The target is the bacterial response regulator protein TmoT.

Target sequence: MSEEIDIEIVDDDESLCRALARLLRAAGYRNIHQSNSAEDFLLAAGRRNPSLLILDVRLPGMSGIDLLEHLRSTGSRIPVVLISSHDEELRRARDMHYDPVAFLSKPFEERDLLSVIHSINP

Starting binder sequence: PPGGRPLTPEERAMVMKYKSAAAMYVIANNPITARQLREMFRLFMEQAGDKVRAGELQTEEDYERFKQEFIKKFEKKLAAEAAAAQ

This is the structural model for those sequences.
């Protein structure tokens, strides 16, 4: 049996999460989960253990950049696609060197999302 | 400058390191909700920041002691909240 990559979307925007899930399913990804906050993700991570994280910067409570920083400080190398509508936030995150991380500006097209996933999923 | 100065990048890195370690411990050893974890992060950043600005957190030993004391107090808070919810 083939292993399927587990993708977690961390974003409080339900409409965007549904659109991302539909797009990813159309591209062949079958294990897609959502957390509406960084805290919810941290509490669920042990059970799901995702292979890839799609992470919005602006979240209620802990920001997506704070979550990325937390993950790296605890030794996690999970690939992260960091999403923002504010280029300054992405520039700041890029300067922090929390690799493996890729960046996606809103608004984005299907090809942009799939391209960044392929770039970060060795 | 008066209290509330921004932490230096090095100070912030140390605070974040120990916050993350505290979070891992608390999550592994306690039933905790997302709201309670968010509160833990807020309290940790506030209290650690205040101590850093006061010169009370400088060495790894200082941070480790602070983290242990913080965890102990926060776990008591979790237990009290759980008892109140009964």
């Amino acid at each position: 049996m083939s292993e399927e990559i587990d993708i977690e979307i961390v974003d409080d925007d339900e409409s965007l999460c549904r659109a991302l899930a539909r797009l990813l399913r159309a591209a062949g990804y079958r294990n897609i989960h959502q957390s509406n906050s960084a805290e919810d993700f941290l509490l669920a991570a042990g059970r799901r253990n995702p292979s890839l994280l799609i992470l919005d910067v602006r979240l209620p409570g802990m920001s997506g950049i704070d979550l990325l920083e937390h993950l790296r400080s605890t030794g996690s190398r999970i690939p992260v696609v960091l999403i923002s509508s504010h280029d300054e936030e992405l520039r700041r995150a890029r300067d922090m060197h929390y690799d493996p991380v890729a960046f996606l500006s809103k608004p984005f097209e299907e090809r942009d999302l799939l391209s960044v996933i392929h770039s970060i999923n060795p | 400058p008066p209290g509330g100065r921004p932490l230096t990048p090095e100070e912030r890195a140390m605070v974040m390191k120990y916050k993350s370690a505290a979070a891992m411990y608390v999550i592994a050893n306690n039933p905790i909700t997302a709201r309670q974890l968010r509160e833990m992060f807020r309290l940790f950043m506030e209290q650690a920041g205040d101590k850093v600005r006061a010169g009370e957190l400088q060495t790894e030993e200082d941070y480790e002691r602070f983290k242990q004391e913080f965890i102990k107090k926060f776990e008591k808070k979790l237990a009290a909240e759980a008892a109140a919810a009964q």

All structures and binding outcomes here are computed predictions, not measurements.

## Variant 1

Q: F41, on the binder's second helix, rests against target L42 and M62. What does F41->V do?

A: It is predicted to impair binding severely, and no reliable bound arrangement emerges. Valine is probably too short to cover the hydrophobic patch that the ring reaches. The starting design stays.

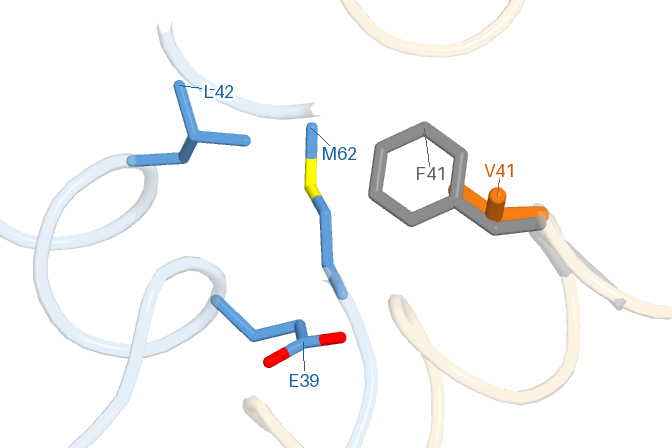
F41->V is laid onto the earlier design's pose near target E39, L42 and M62, with the old side chain gray, the new one orange and target residues blue. Throughout, dashed lines are the polar contacts of just the one model drawn; the discussion ignores those that don't recur across predictions.

## Variant 2

Q: A23, on the binder's first helix, grazes target H70, while L37, on the second, packs against target E39, L42 and L43. How does A23->L + L37->M fare?

A: It ranks worse than the starting design and cannot be placed on the target with confidence. Leucine may crowd H70, or flexible methionine may fit less snugly, but the two effects cannot be separated.

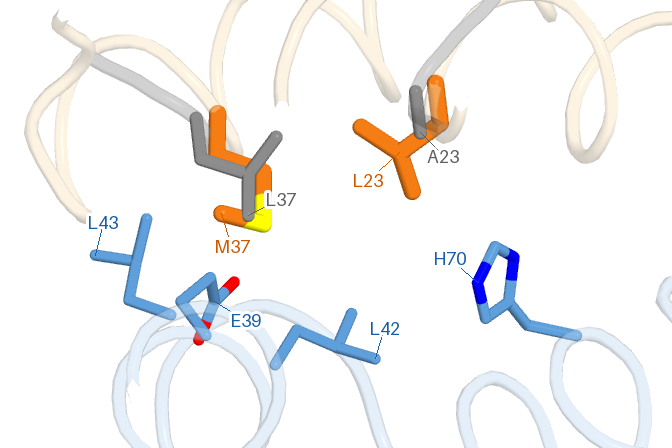
A23->L + L37->M is shown with target E39, L42, L43 and H70.

## Variant 3

Q: On the binder's first helix, R12 forms salt bridges with target D66 and E69, and I27 leans on target L43. What follows from R12->K + I27->V?

A: The pair is predicted to be very damaging, leaving the bound position uncertain. Both substitutions preserve chemical character but shorten the side chain, so lost reach at either site could be responsible.

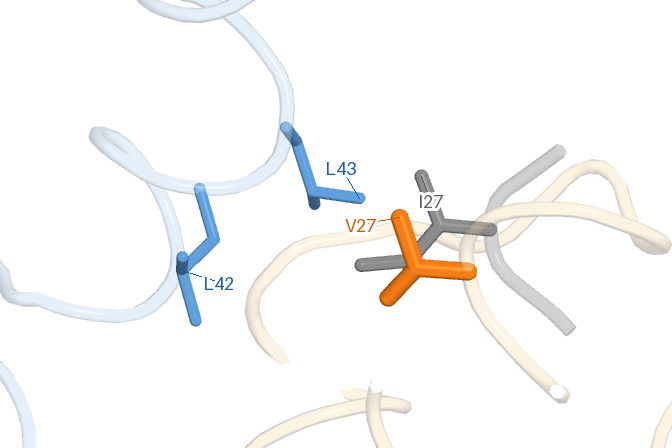
I27->V is shown beside target L42 and L43.

## Variant 4

Q: R38, on the binder's second helix, lies against target E39 and G61 and forms a salt bridge with E39. What about R38->D?

A: This is expected to hurt badly, and no dependable complex is modelled. A short, negative side chain now replaces the partner of a glutamate, probably turning attraction into repulsion.

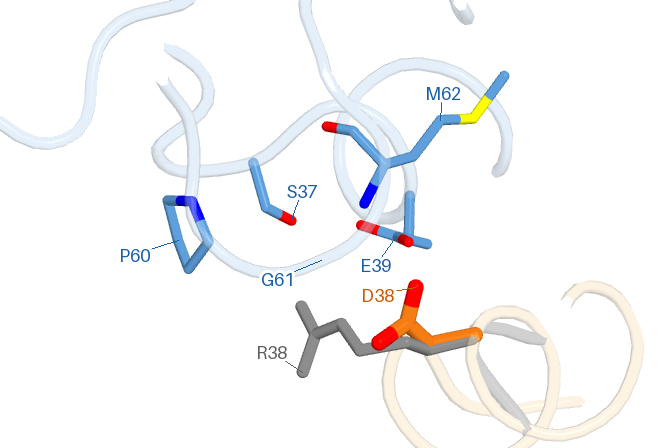
R38->D is laid onto the earlier design's pose near target E39, P60 and G61.

## Variant 5

Q: M24, on the binder's first helix, touches target T74. What happens with M24->E?

A: It is predicted to boost binding greatly. Glutamate keeps the contact with T74, and both packs against and hydrogen-bonds to target H70. A polar side chain may suit these polar neighbors better than methionine, though the hydrogen bond need not be the cause. This becomes the best design so far.

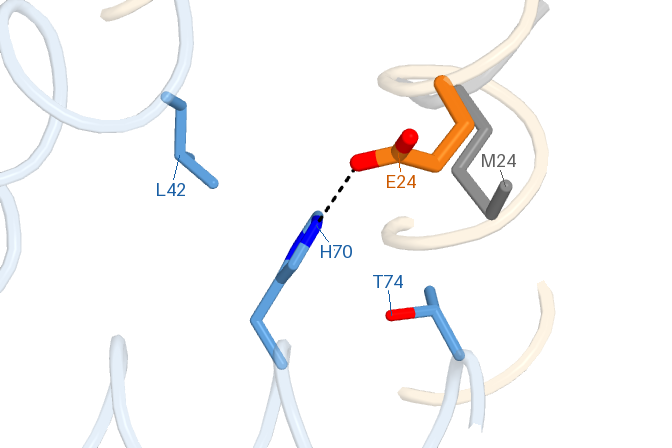
M24->E is shown with target L42, H70 and T74.

## Variant 6

Q: On the binder's first helix, M16 sits against target E69 and A23 brushes target H70. How does M16->R + A23->S compare?

A: It ranks far worse than the best design so far. Binder R16 keeps the packing and adds a salt bridge to E69, while S23 still hardly meets H70. However, binder R12 loses both its salt bridges. The two arginines may compete for one acidic patch, although serine could also contribute.

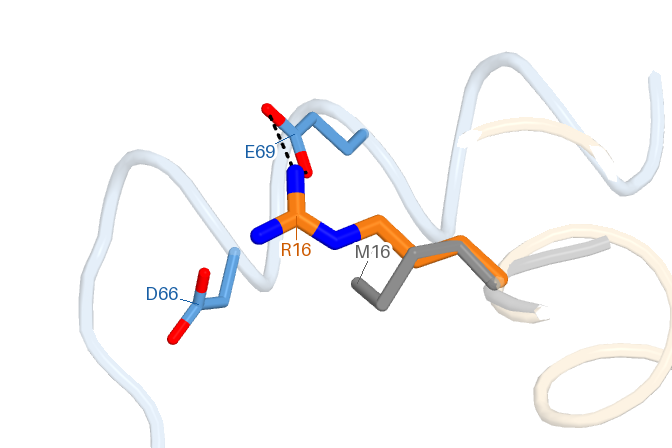
M16->R is shown with target D66 and E69.

## Variant 7

Q: Binder M16 contacts target E69, and binder R38 contacts target G61 and pairs with E39. What comes of M16->Q + R38->Q?

A: Together they are predicted to diminish binding sharply, with no trustworthy placement on the target. Glutamine offers neither methionine's hydrophobic surface nor arginine's charge, and either loss could matter.

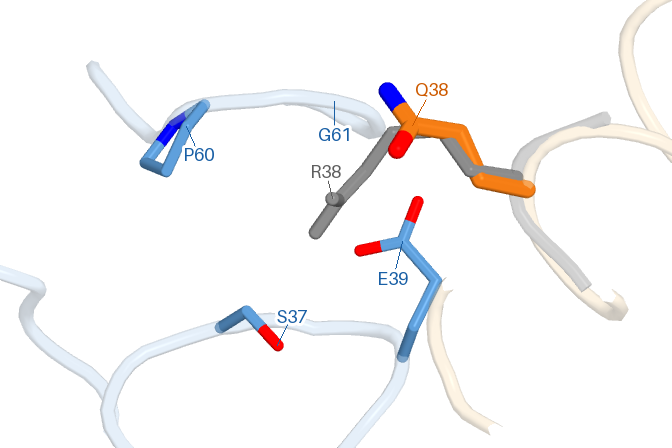
R38->Q is shown near target E39, P60 and G61.

## Variant 8

Q: Binder R12 bridges target D66 and E69. What does R12->K do alone?

A: The substitution is predicted to impair binding. Lysine makes no lasting contact with the target despite its positive charge. Arginine's longer reach and broad guanidinium group probably let it engage two carboxylates at once.

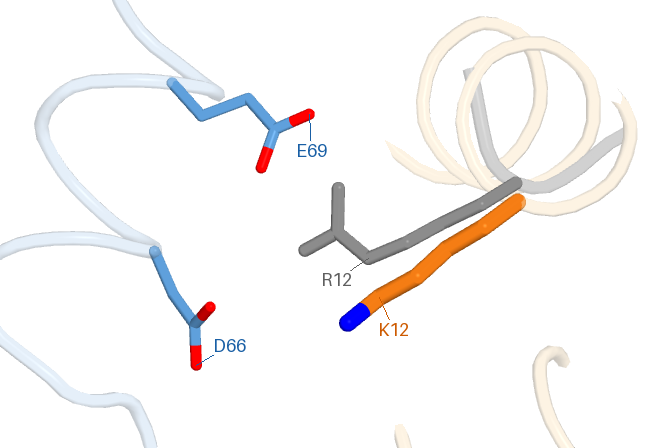
R12->K is shown with target D66 and E69.

## Variant 9

Q: In the best design so far, binder F41 touches target E39, L42 and M62. How does F41->R fare?

A: It is expected to hurt. Arginine retains only the M62 contact, and binder R12 loses its salt bridge to target D66. Even with acidic residues nearby, this spot seems to prefer a broad hydrophobic ring.

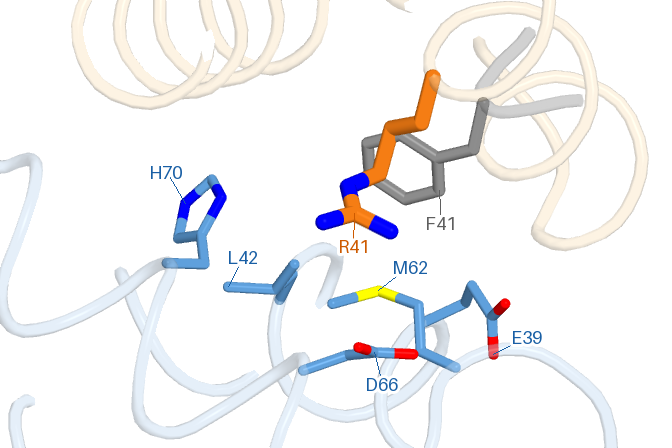
F41->R is shown among target E39, L42, M62, D66 and H70.

## Variant 10

Q: Neither A28, on the binder's first helix, nor R35, on its second, consistently touches the target. What does A28->G + R35->D do?

A: The pair is predicted to be advantageous. Neither new residue makes steady contact either, so the contacts do not explain the gain, and neither substitution can be credited alone. Both are carried forward in the best design so far.

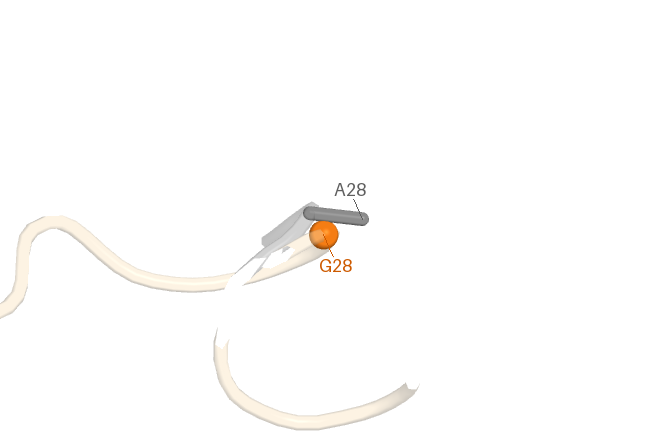
A28->G is shown, with no target residue close enough to draw.

## Variant 11

Q: Binder L37 nestles against target E39, L42 and L43. What is the effect of L37->F?

A: It is predicted to be highly damaging, and no convincing bound arrangement is found. Phenylalanine is hydrophobic too, so the likely trouble is shape: a wide, rigid ring may not fit where leucine does.

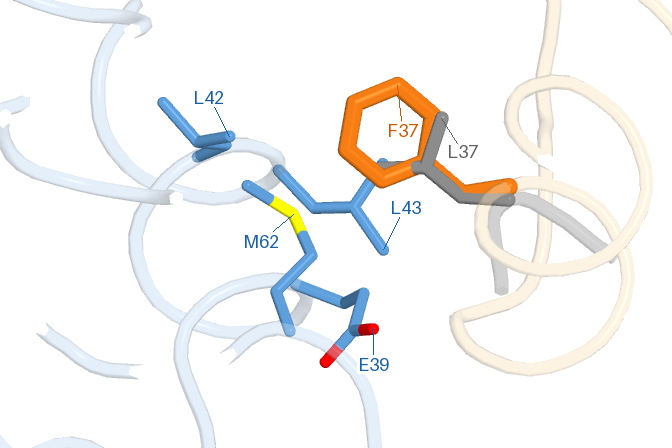
L37->F is shown with target E39, L42, L43 and M62.

## Variant 12

Q: K19, on the binder's first helix, only skims target M62. What about K19->W?

A: This is predicted to improve binding greatly. Tryptophan packs against target M62 and H70 and hydrogen-bonds to H70. Binder F41 trades its contact with target E39 for one with D66, and binder S20 loses its hydrogen bonds to target H70 and S73. The large indole probably more than compensates by covering surface that lysine left open. This is now the best design so far.

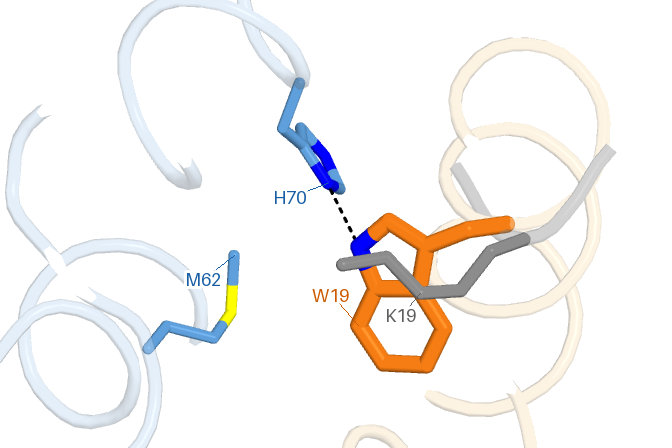
K19->W is shown with target M62 and H70.

## Variant 13

Q: Next along the binder's first helix, S20 rests on target H70. How does S20->Y compare?

A: It ranks far worse. Tyrosine packs against target M62 and H70 and hydrogen-bonds to the backbone of D66, but the binder shifts. Binder A34 and F41 pick up target D40 and G61, respectively, while binder R12 loses its salt bridge to target E69, M16 its packing there, and W19 its hydrogen bond to H70. The ring appears to make room by displacing established contacts.

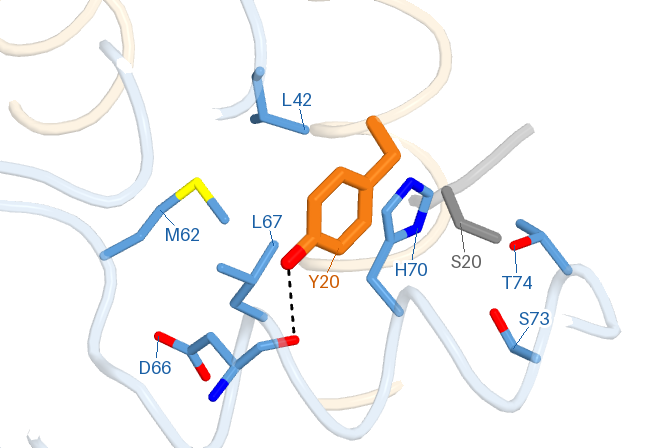
S20->Y is shown among target residues including M62, D66, H70 and S73.

## Variant 14

Q: Binder E24 hydrogen-bonds to target H70 and touches T74, while binder R38 lies on target G61 and pairs with E39. What follows from E24->D + R38->I?

A: The combination is expected to hurt considerably. Aspartate makes no stable contact, and isoleucine keeps the packing on E39 and G61 without the salt bridge. Binder W19 stops packing on H70, although S20 regains its hydrogen bond there and A34 meets E39. Losing the salt bridge is a plausible cause, in line with R38->D, but the substitutions are not separated.

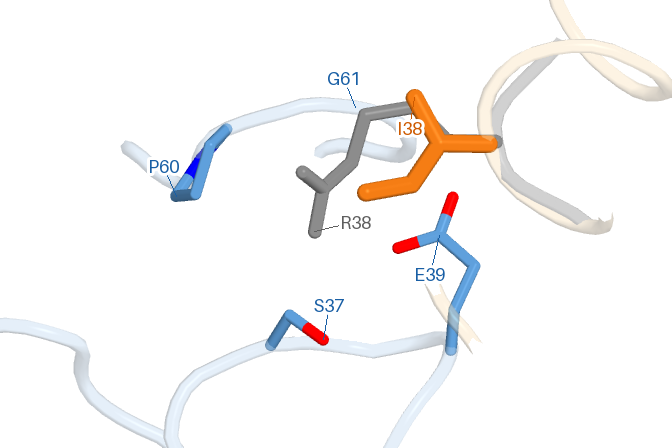
R38->I is shown near target E39, P60 and G61.

## Variant 15

Q: Binder L37 contacts target E39, L42 and L43, and binder F41 now contacts target M62 and D66. What does L37->I + F41->L do?

A: It is predicted to diminish binding markedly. Isoleucine loses L42, and leucine keeps only M62. Binder W19 lets go of target H70 and I27 of target L43, while S20 recovers both hydrogen bonds and A34 touches E39. Reshaping this hydrophobic cluster, through either substitution or both, seems to unsettle the first helix too.

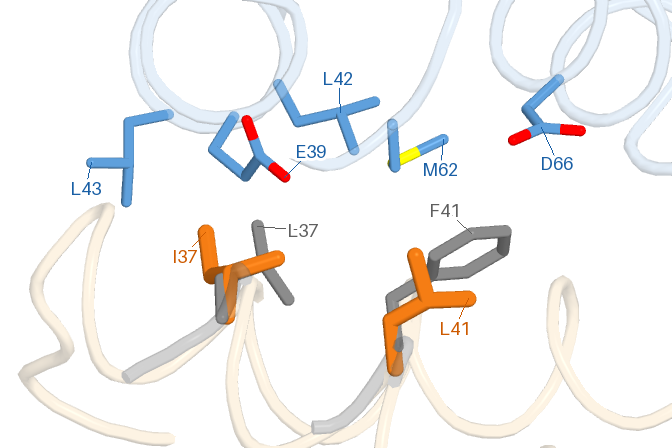
L37->I + F41->L is shown with target E39, L42, L43, M62 and D66.

## Variant 16

Q: Binder E24 hydrogen-bonds to target H70 and leans on T74. What happens with E24->H?

A: It is predicted to be tolerated, ranking about the same, and E24 is retained. Histidine has no persistent target contact, while binder S20 regains its hydrogen bond to target S73. Glutamate's contacts therefore look dispensable here, and its earlier gain may owe more to replacing methionine with something polar.

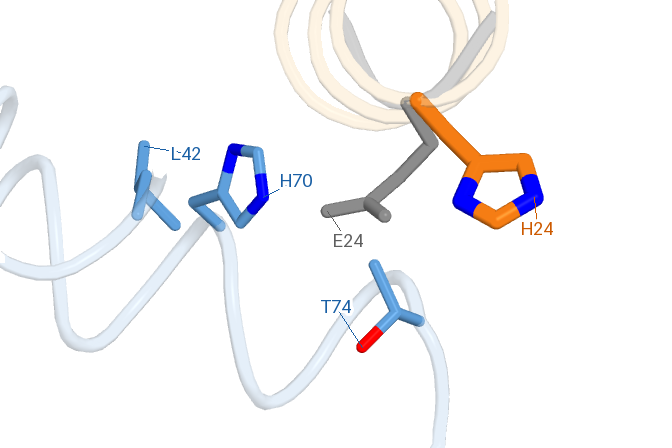
E24->H is shown with target L42, H70 and T74.

## Variant 17

Q: Binder M16 now packs against target D66, E69 and H70, and I32, in the binder's loop between the helices, grazes target L43. How does M16->R + I32->V fare?

A: It ranks worse. Arginine exchanges methionine's packing for a salt bridge to D66, while valine remains at the fringe of L43. Binder W19 loses its hold on H70, although S20 hydrogen-bonds there, A34 touches target E39 and F41 touches G61. The new salt bridge may not repay the lost packing, but valine's share is unknown.

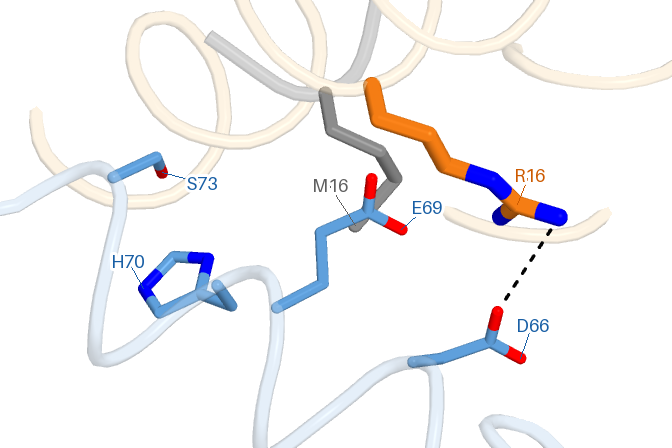
M16->R is shown with target D66, E69, H70 and S73.

## The resulting design

The best design overall is variant 12, carrying K19->W + M24->E + A28->G + R35->D. It is predicted to bind far better than the starting design, with a confidently modelled interface.

Final binder sequence: PPGGRPLTPEERAMVMKYWSAAAEYVIGNNPITADQLREMFRLFMEQAGDKVRAGELQTEEDYERFKQEFIKKFEKKLAAEAAAAQ

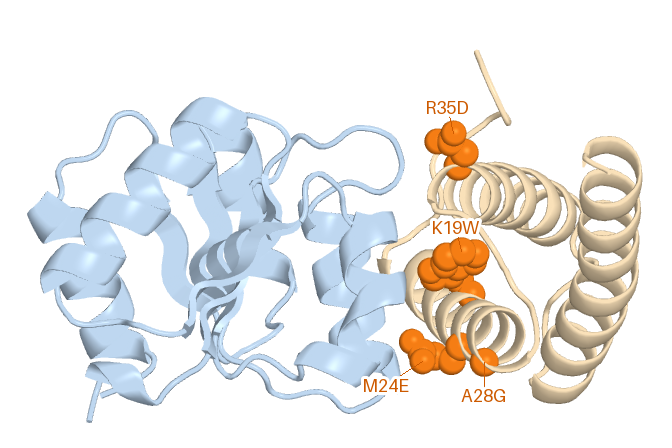
The final complex is shown with the target pale blue, the binder pale orange and the side chains that differ from the start as orange spheres.

## What the target wants

On the binder's first helix, the predictions favor arginine at 12 to span target D66 and E69, tryptophan at 19 against target M62 and H70, and a small residue at 20. Position 24 appears to suit a polar residue, with glutamate and histidine ranking alike. Binder M16 and I27 add packing and seem worth keeping, though neither is changed alone.

On the second helix, they favor leucine at 37 against target E39, L42 and L43, arginine at 38 paired with target E39, and phenylalanine at 41 over target M62. Binder G28 and D35 are favored as a pair, for reasons the contacts leave open.

The predictions argue against bulky rings at binder positions 20 and 37, lysine at 12, a negative charge at 38, and a small or charged residue at 41. They also caution against new salt bridges or hydrogen bonds that come at the expense of binder R12's grip on the acidic patch or W19's hold on target H70.